Nanobody design against a BppU N-terminal domain-containing protein

The target was a BppU N-terminal domain-containing protein from a marine sediment metagenome, and the sequence used may represent just one of its domains. The binder was a nanobody, a single antibody domain of 114 residues.

Target sequence: MANSMQMTVNDTAPSAQATLKAGKPKAAVDIQSATIKFHMTDAAEKLKVNAVANNDQVGDGSDGTKGDVSYDWDPADTDTEGKYKAHWEVTYSDGTIQTFPTPGNNTIIFHGELA

Starting nanobody: QVQLQESGGGLVQAGGSLRLSCAASGSISNIRRMGWYRQAPGKQREFVAISRARGIRYAGSVKGRFTISRDNAKNTVYLQMNSLEPEDTAVYYCNVLTRDDEYWGQGTQVTVSA

Computed backbone of the complex, before any changes:
Amino acid sequence: MANSMQMTVNDTAPSAQATLKAGKPKAAVDIQSATIKFHMTDAAEKLKVNAVANNDQVGDGSDGTKGDVSYDWDPADTDTEGKYKAHWEVTYSDGTIQTFPTPGNNTIIFHGELA
Amino acid sequence: QVQLQESGGGLVQAGGSLRLSCAASGSISNIRRMGWYRQAPGKQREFVAISRARGIRYAGSVKGRFTISRDNAKNTVYLQMNSLEPEDTAVYYCNVLTRDDEYWGQGTQVTVSA
């Protein structure tokens, strides 16, 4: 099931956050030392964000951080209201690449500012 | 195309202090996060501290003893290490995250003797 996040347009907080999970039963994925990228496309499927993101896992994640990722918004990322689709891309230390969520996508909505 | 220059490592007795520095140069306008990791012989590289727009985060094993700080005018990140213990012995690596890439320093040795 895809996550949904909503923000006011032009806000840069909160960061996008997720715990990456896979398998059956679903469990947090060990992303120790992996590179994380955040991808976000608009309703026309045009790329809005293609950026390096934070790997928030500490060590092997035994402190509860296994699979944790985040992306800190630049102002240009959130400057246009609309509904967006997002994925996390993990490149593991051995070079393998995995996309999250699979299947589906995260949904992010930037709402217009109201008086 | 970010270059990192680490300094401040060395040998210190237990209970002592060291201050590490890491200066970033090159294409530095896009820096989102600066931080420190360490690697002891035979172990995987582990997180120590990071500074980013969301705030500062420390590994549990160093919280209260280590302090990360930044001088944005110099694009330099510091790690003040107090109350050092032999288990802090490691190569310490500067880490910088930009929008497009992640960069690692060459490492600086910290050795804490009993």
């Amino acid at each position: 099931m895809a996550n949904s996040m909503q923000m006011t347009v032009n806000d840069t907080a909160p960061s996008a956050q997720a715990t990456l999970k896979a398998g059956k039963p679903k469990a947090a994925v060990d992303i120790q030392s992996a590179t994380i990228k955040f991808h976000m496309t608009d309703a026309a499927e045009k790329l809005k964000v293609n950026a390096v993101a934070n790997n928030d896992q500490v060590g092997d994640g035994s402190d509860g951080t296994k699979g944790d990722v985040s992306y800190d918004w630049d102002p240009a990322d959130t400057d246009t209201e609309g509904k967006y689709k997002a994925h996390w891309e993990v490149t593991y230390s051995d070079g393998t690449i995995q996309t999250f969520p699979t299947p589906g996508n995260n949904t992010i909505i930037f709402h217009g500012e109201l008086a | 195309q970010v270059q990192l220059q680490e300094s401040g490592g060395g040998l210190v007795q237990a209970g002592g202090s060291l201050r590490l520095s890491c200066a970033a140069s090159g294409s530095i306008s896009n820096i989102r996060r600066m931080g420190w990791y360490r690697q002891a012989p035979g172990k995987q590289r582990e997180f120590v501290a990071i500074s980013r727009a969301r705030g500062i985060r420390y590994a549990g094993s160093v919280k209260g003893r280590f302090t990360i700080s930044r001088d944005n005018a110099k694009n330099t990140v510091y790690l003040q290490m107090n109350s050092l213990e032999p288990e802090d012995t490691a190569v310490y690596y500067c880490n910088v995250l930009t929008r497009d890439d992640e960069y690692w320093g060459q490492g600086t040795q910290v050795t804490v003797s009993a």

The site on the target combined strand residues (Thr35, Lys48 to Val52, Ser70 and Tyr71), loop residues (Ser15, Gln32, Ala53 to Asp56, Val58, Asp72 and Asp74) and Asp77 in a helix. It thus offered acidic side chains alongside neutral polar and hydrophobic ones.

Every structure and outcome described here came from computational prediction, and none was measured in a laboratory. Residues are numbered sequentially along each chain, without an antibody numbering scheme. Target residues are always marked as such, and all others belong to the nanobody. Each variant was made from the running best, initially the starting design, and compared with it.

1. The substitution R52D, in CDR2, left predicted affinity about the same. Arg52 had hydrogen-bonded to target Asn54 and Ser70, packed against that asparagine and formed salt bridges with target Asp56 and Asp72. Asp52 instead placed a negative charge near target Asp72, and Arg57 lost its hydrogen bond to the backbone of target Asp56. However, Arg33 now packed against target Asn54, hydrogen-bonded to the backbone of target Asn55 and paired with target Asp56, which may have compensated. The starting design remained the running best.

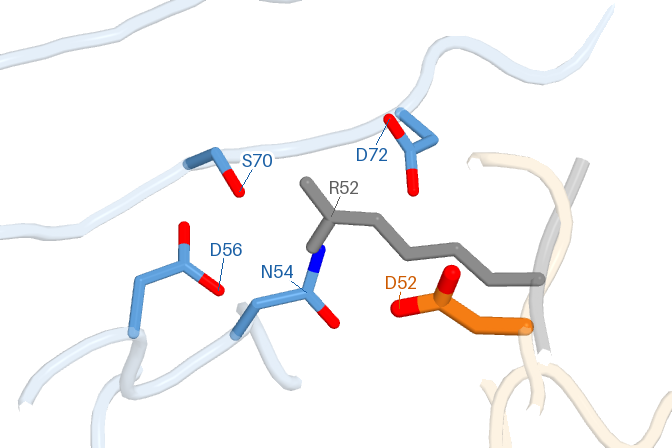
R52D near target Asn54, Asp56, Ser70 and Asp72, with the old side chain in gray, the new one in orange and target residues in blue. Dashes in these pictures mark polar contacts in a single prediction; the text follows the consensus of the predictions, so the two can differ.

2. With R32Y, in CDR1, predicted binding was weaker. Arg32 had packed against and hydrogen-bonded to target Tyr71, while also making a hydrogen bond to the backbone of target Asp72 and a salt bridge with target Asp74. The variant could not be placed reliably on the target. Tyrosine is uncharged and cannot form that salt bridge, so this position probably favored a cation. The substitution was dropped.

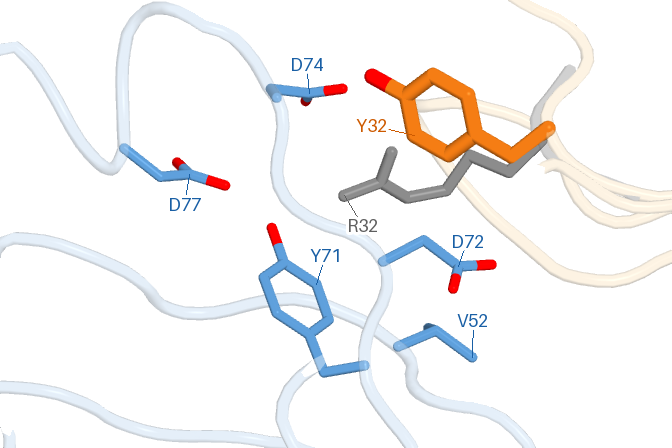
R32Y, overlaid on the earlier design's pose, with target Tyr71, Asp72 and Asp74.

3. Combining R33K in CDR1 with T98A and R99H in CDR3 made predicted affinity fall. Arg33 had only grazed target Asn54 and Asn55, as Thr98 had target Val52. Arg99, by contrast, had packed against target Ala51, made a backbone-to-backbone hydrogen bond with target Val52, hydrogen-bonded to target Tyr71 and formed salt bridges with target Asp74 and Asp77. No dependable binding geometry emerged. Histidine, shorter and mostly neutral, was the likeliest cause, although it was not tested alone. None of these substitutions was kept.

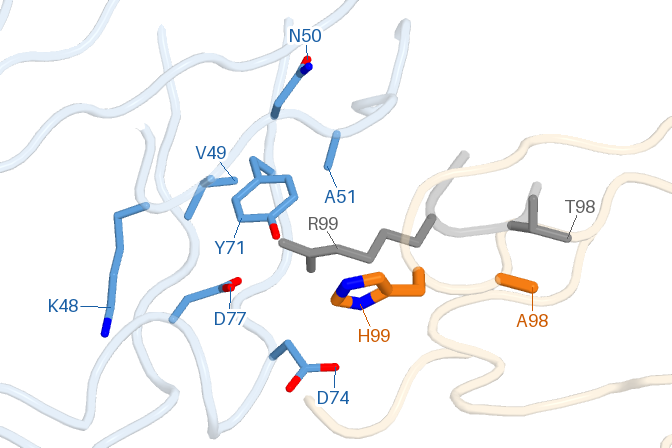
R99H and T98A, shown with target Ala51, Tyr71, Asp74 and Asp77.

4. A variant carrying R54Q in CDR2, plus R99E and D100E in CDR3, was expected to be a weaker binder. Arg54 had rested against target Gln17, and Asp100 had made only marginal contact with target Val52. The new complex was too uncertain to interpret, but glutamate at position 99 would bring a negative charge toward target Asp74 and Asp77. Repulsion there was a plausible explanation, and the running best stood.

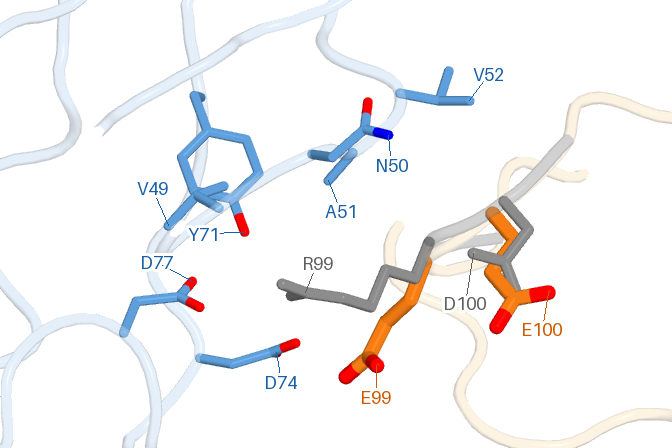
R99E and D100E, superimposed on the earlier pose, with target Val52, Tyr71, Asp74 and Asp77.

5. I28T in CDR1, R54T in CDR2 and E102I in CDR3 together gave a predicted gain. Position 28 made no consistent target contact before or after. Thr54 gave up the arginine's packing against target Gln17 and lay only lightly against target Ser15 and Asp72. Whereas Glu102 had just brushed target Thr35, Ile102 packed against target Val52. Hydrophobic packing and the removal of a negative charge near an acidic site may have helped, but the individual contributions could not be separated. This variant became the running best.

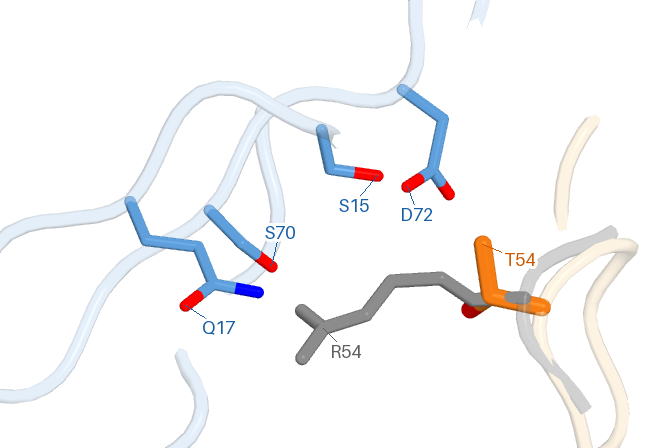
R54T, shown with target Ser15, Gln17, Ser70 and Asp72.

6. On introducing R33N in CDR1, predicted affinity rose sharply. Arg33 had been at the margin of target Asn54 and Asn55, whereas Asn33 formed a hydrogen bond with target Asn54. Thr54 also gained packing against target Asp72, and Arg57 against target Asp56, although Arg52 lost its hydrogen bond to target Ser70. As the only substitution, R33N accounted for the improvement. A compact amide, able to donate and accept hydrogen bonds, apparently suited this polar loop and may have let neighboring residues settle against it. It was carried forward.

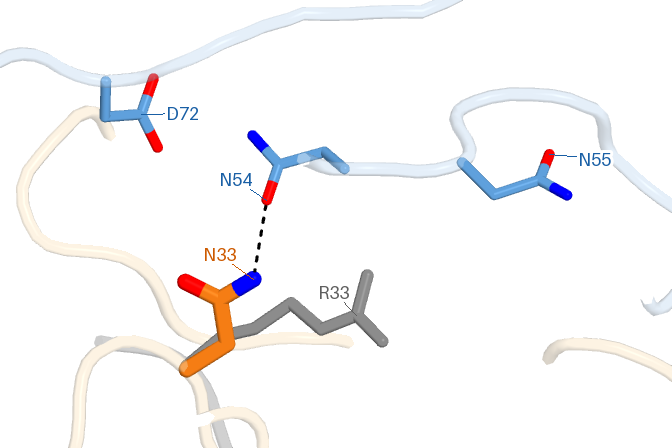
R33N, shown with target Asn54, Asn55 and Asp72.

7. R99D, in CDR3, produced a large predicted loss. Arg99 had still linked target Ala51, Val52 and Tyr71 with target Asp74 and Asp77, and its replacement left the nanobody without a credible placement. Aspartate lacks arginine's reach and would probably be repelled by those target carboxylates. This single substitution showed directly how sensitive the prediction was to position 99. Arginine was retained.

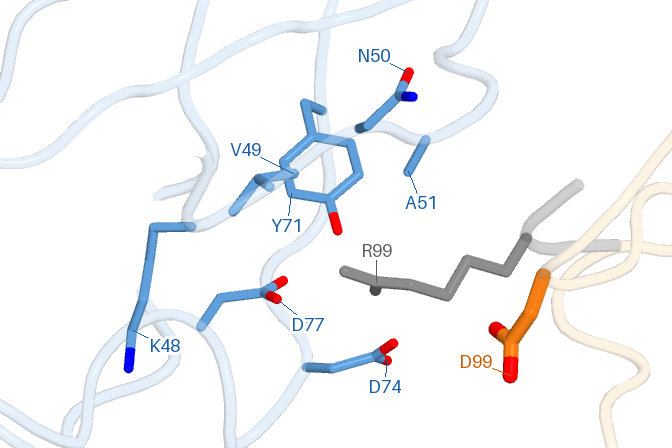
R99D, laid over the earlier pose, with target Ala51, Tyr71, Asp74 and Asp77.

8. With R52Y and R57Y in CDR2 and I102S in CDR3, the modelled interaction got much weaker. Both arginines had formed salt bridges with target Asp56. Arg52 had also packed against target Asn54, and Arg57 had packed against target Asp56 and hydrogen-bonded to its backbone. Ile102 had lain against target Thr35 and Val52. The variant's orientation was unresolved, but tyrosines cannot supply those charges and serine offers little hydrophobic surface, so either change could have contributed. The variant was set aside.

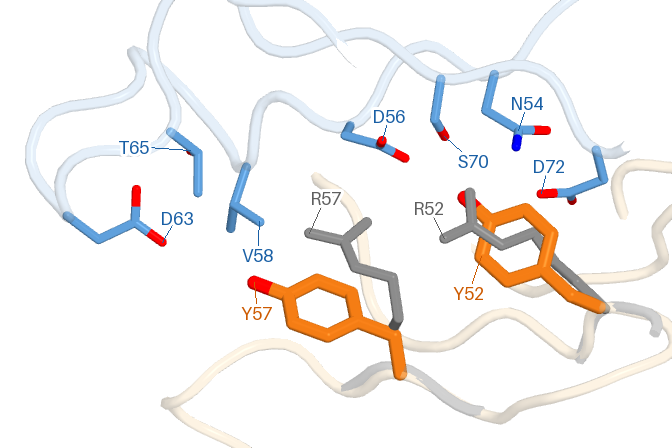
R52Y and R57Y, overlaid on the earlier pose, with target Asn54, Asp56, Val58 and Asp72.

9. R32S, R57I and R99S, one in each CDR, made predicted binding far weaker. Arg32 had engaged target Asp74 and the backbone of target Asp72, Arg57 had paired with target Asp56, and Arg99 with target Asp74 and Asp77. No reliable complex was obtained. The replacements were all neutral, which suggested that removing positive charge across this acidic surface was costly even without adding repulsion. The running best was unchanged.

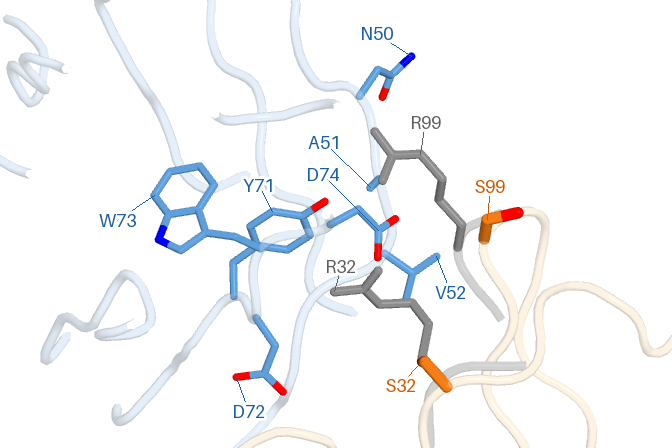
R99S and R32S, superimposed on the earlier pose, with target Tyr71, Asp72 and Asp74.

10. The modelled interaction got stronger with R32K in CDR1, A59S in CDR2 and D100E in CDR3. Lys32 preserved the arginine's hydrogen bond to the backbone of target Asp72 and its salt bridge with target Asp74, consistent with a preference for a long cation here. Ser59 and Glu100, like their predecessors, only skimmed target Val58 and Val52, respectively. Ile102 lost its packing against target Thr35. These contacts did not explain the gain, and no one substitution could be credited. All three entered the running best.

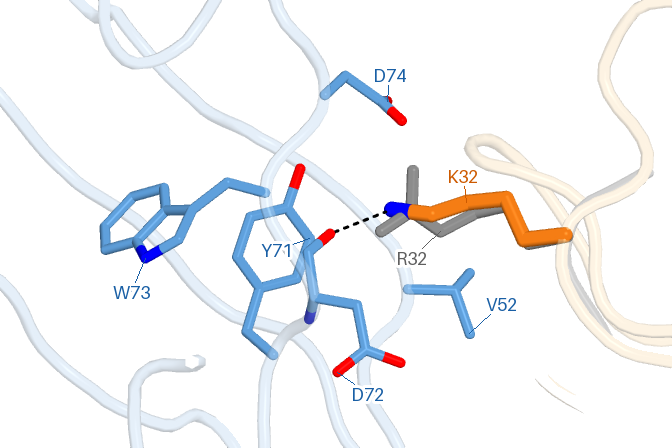
R32K, shown with target Tyr71, Asp72 and Asp74.

11. When N33R in CDR1 was combined with L97E and D101K in CDR3, predicted affinity fell steeply. Asn33 had hydrogen-bonded to target Asn54, Leu97 had packed against target Val52, and Asp101 had scarcely reached that valine. The variant's binding mode was uncertain. Restoring Arg33 reversed a substitution that had helped on its own, and glutamate would be a poor partner for a hydrophobic valine, so both may have mattered. Nothing was carried forward.

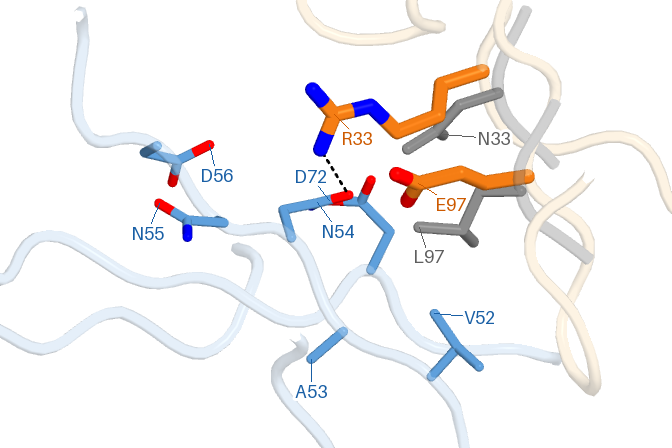
N33R and L97E, shown with target Val52, Asn54, Asn55 and Asp56.

12. R52H and S59G in CDR2, together with R99D in CDR3, led to a large predicted loss. Arg52 had contacted target Asn54 and Asp56, Ser59 had grazed target Val58, and Arg99 had held its network around target Tyr71, Asp74 and Asp77. No trustworthy arrangement of the chains was found. Because R99D alone had been very damaging in an earlier design, the result said little about the other substitutions. The variant was discarded.

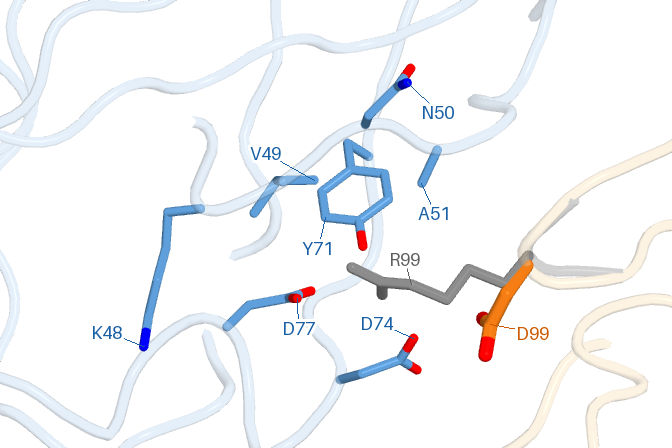
R99D, laid over the earlier pose, with target Ala51, Tyr71, Asp74 and Asp77.

13. The variant with N33L in CDR1 and R52L and T54V in CDR2 was expected to be a much weaker binder. Asn33 had hydrogen-bonded to target Asn54, Arg52 had packed against it and paired with target Asp56, and Thr54 had rested on target Asp72. The prediction did not settle on a convincing complex. Hydrocarbon side chains can form neither hydrogen bonds nor salt bridges, so as a group they probably suited this polar surface poorly. They were not kept.

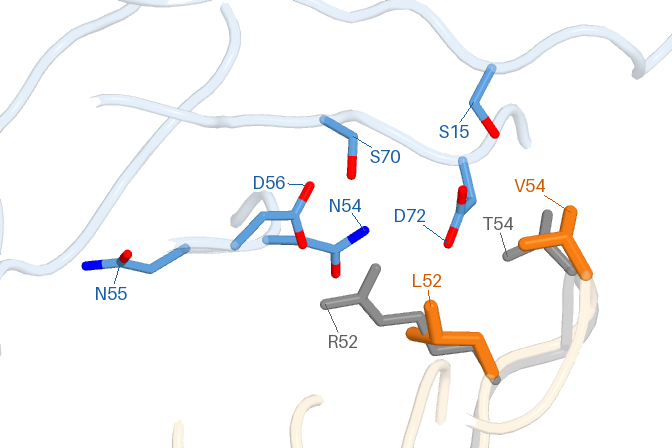
R52L and T54V, overlaid on the earlier pose, with target Asn54, Asp56 and Asp72.

14. Predicted binding was far weaker with T98R, R99A and I102V, all in CDR3. Thr98 had been peripheral to target Val52, while Ile102 had packed against it. Alanine removed the side chain with which Arg99 had reached target Tyr71, Asp74 and Asp77, and the nanobody's position became uncertain. An arginine one residue earlier did not rescue this combination, hinting that the placement of the charge mattered. The running best stayed in place.

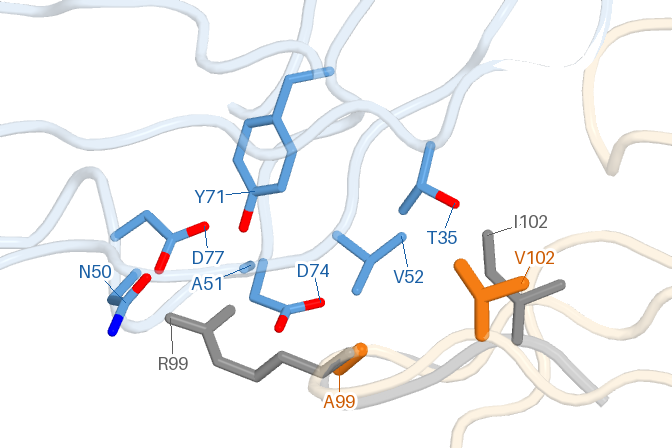
R99A and I102V, shown with target Thr35, Val52, Tyr71, Asp74 and Asp77.

15. R57Y in CDR2, with L97Y and I102Y in CDR3, brought a large fall in predicted affinity. Tyr97 and Tyr102 maintained packing against target Val52, and Tyr102 added packing against target Thr35 and hydrogen bonds to the backbone of target Ile36 and Ala53. Arg52 also regained contacts with target Ser70 and Asp72. Tyr57, however, made no persistent target contact, giving up the arginine's salt bridge, packing and backbone hydrogen bond with target Asp56. That loss may have outweighed the additions, or the bulkier rings may have fitted poorly. The variant was rejected despite its new contacts.

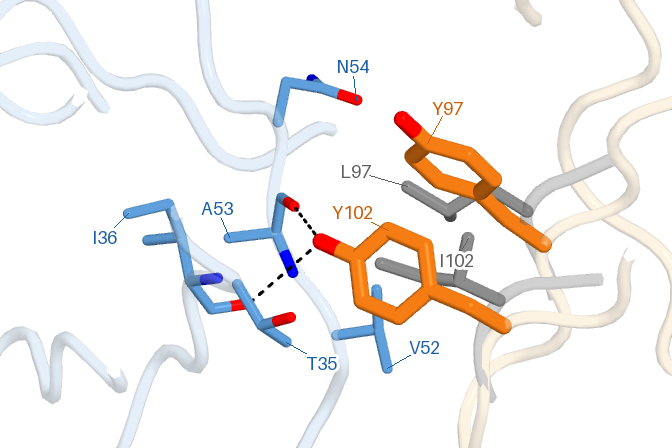
I102Y and L97Y, shown with target Thr35, Ile36, Val52 and Ala53.

16. With K32R in CDR1, R52N in CDR2 and E100N in CDR3, the modelled interaction weakened greatly. Lys32 had engaged target Asp72 and Asp74, Arg52 target Asn54 and Asp56, and Glu100 only the edge of target Val52. The new contacts could not be assigned with confidence. Arginine had served at position 32 before, so suspicion fell mainly on R52N. Position 52 had tolerated aspartate when Arg33 could take over, but Asn33 offered no such charge for target Asp56. This explanation remained untested, and the running best was retained.

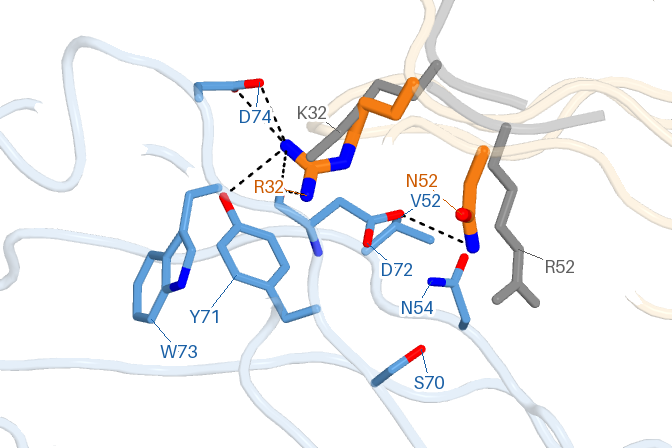
K32R and R52N, shown with target Asn54, Ser70, Asp72 and Asp74.

The best design overall was variant 10, which carried I28T, R32K, R33N, R54T, A59S, D100E and E102I. It had a confidently modelled interface and was expected to be a much stronger binder than the starting nanobody.

Final nanobody: QVQLQESGGGLVQAGGSLRLSCAASGSTSNIKNMGWYRQAPGKQREFVAISRATGIRYSGSVKGRFTISRDNAKNTVYLQMNSLEPEDTAVYYCNVLTREDIYWGQGTQVTVSA

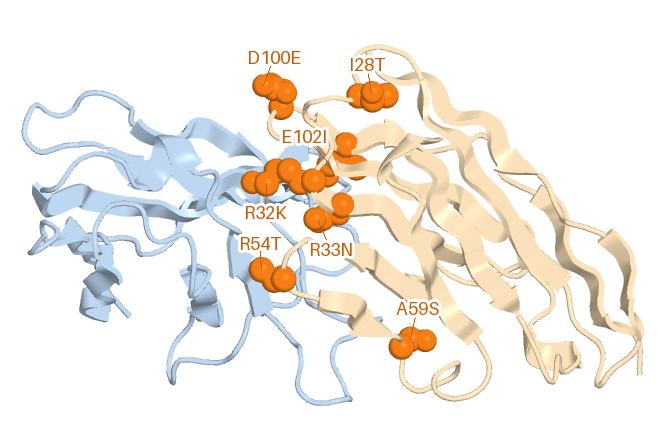
The final complex, with the target in pale blue, the nanobody in pale orange and side chains that differ from the start as orange spheres.

Against this target, the predictions favored long, positively charged side chains facing the aspartates: Arg99 for target Asp74 and Asp77, lysine or arginine at position 32 for target Asp74, and Arg52 and Arg57 for target Asp56. The evidence was firmest at positions 99 and 32, where single substitutions gave predicted losses. Positive charge was not preferred everywhere, since asparagine at position 33, hydrogen-bonded to target Asn54, gave a large predicted gain over arginine.

The favored design also placed aliphatic Leu97 and Ile102 against target Val52 and a small, polar Thr54 against target Asp72. Framework residues Gln44 and Phe47 contacted target Gln32 and Val58, respectively, but were never varied. The predictions argued against replacing Arg99, especially with an acid, and against removing the charge at position 32. Less conclusively, because the substitutions came in groups, they disfavored leaving target Asp56 short of cationic partners, facing the polar loop with hydrophobic residues, and putting a charged side chain at position 97.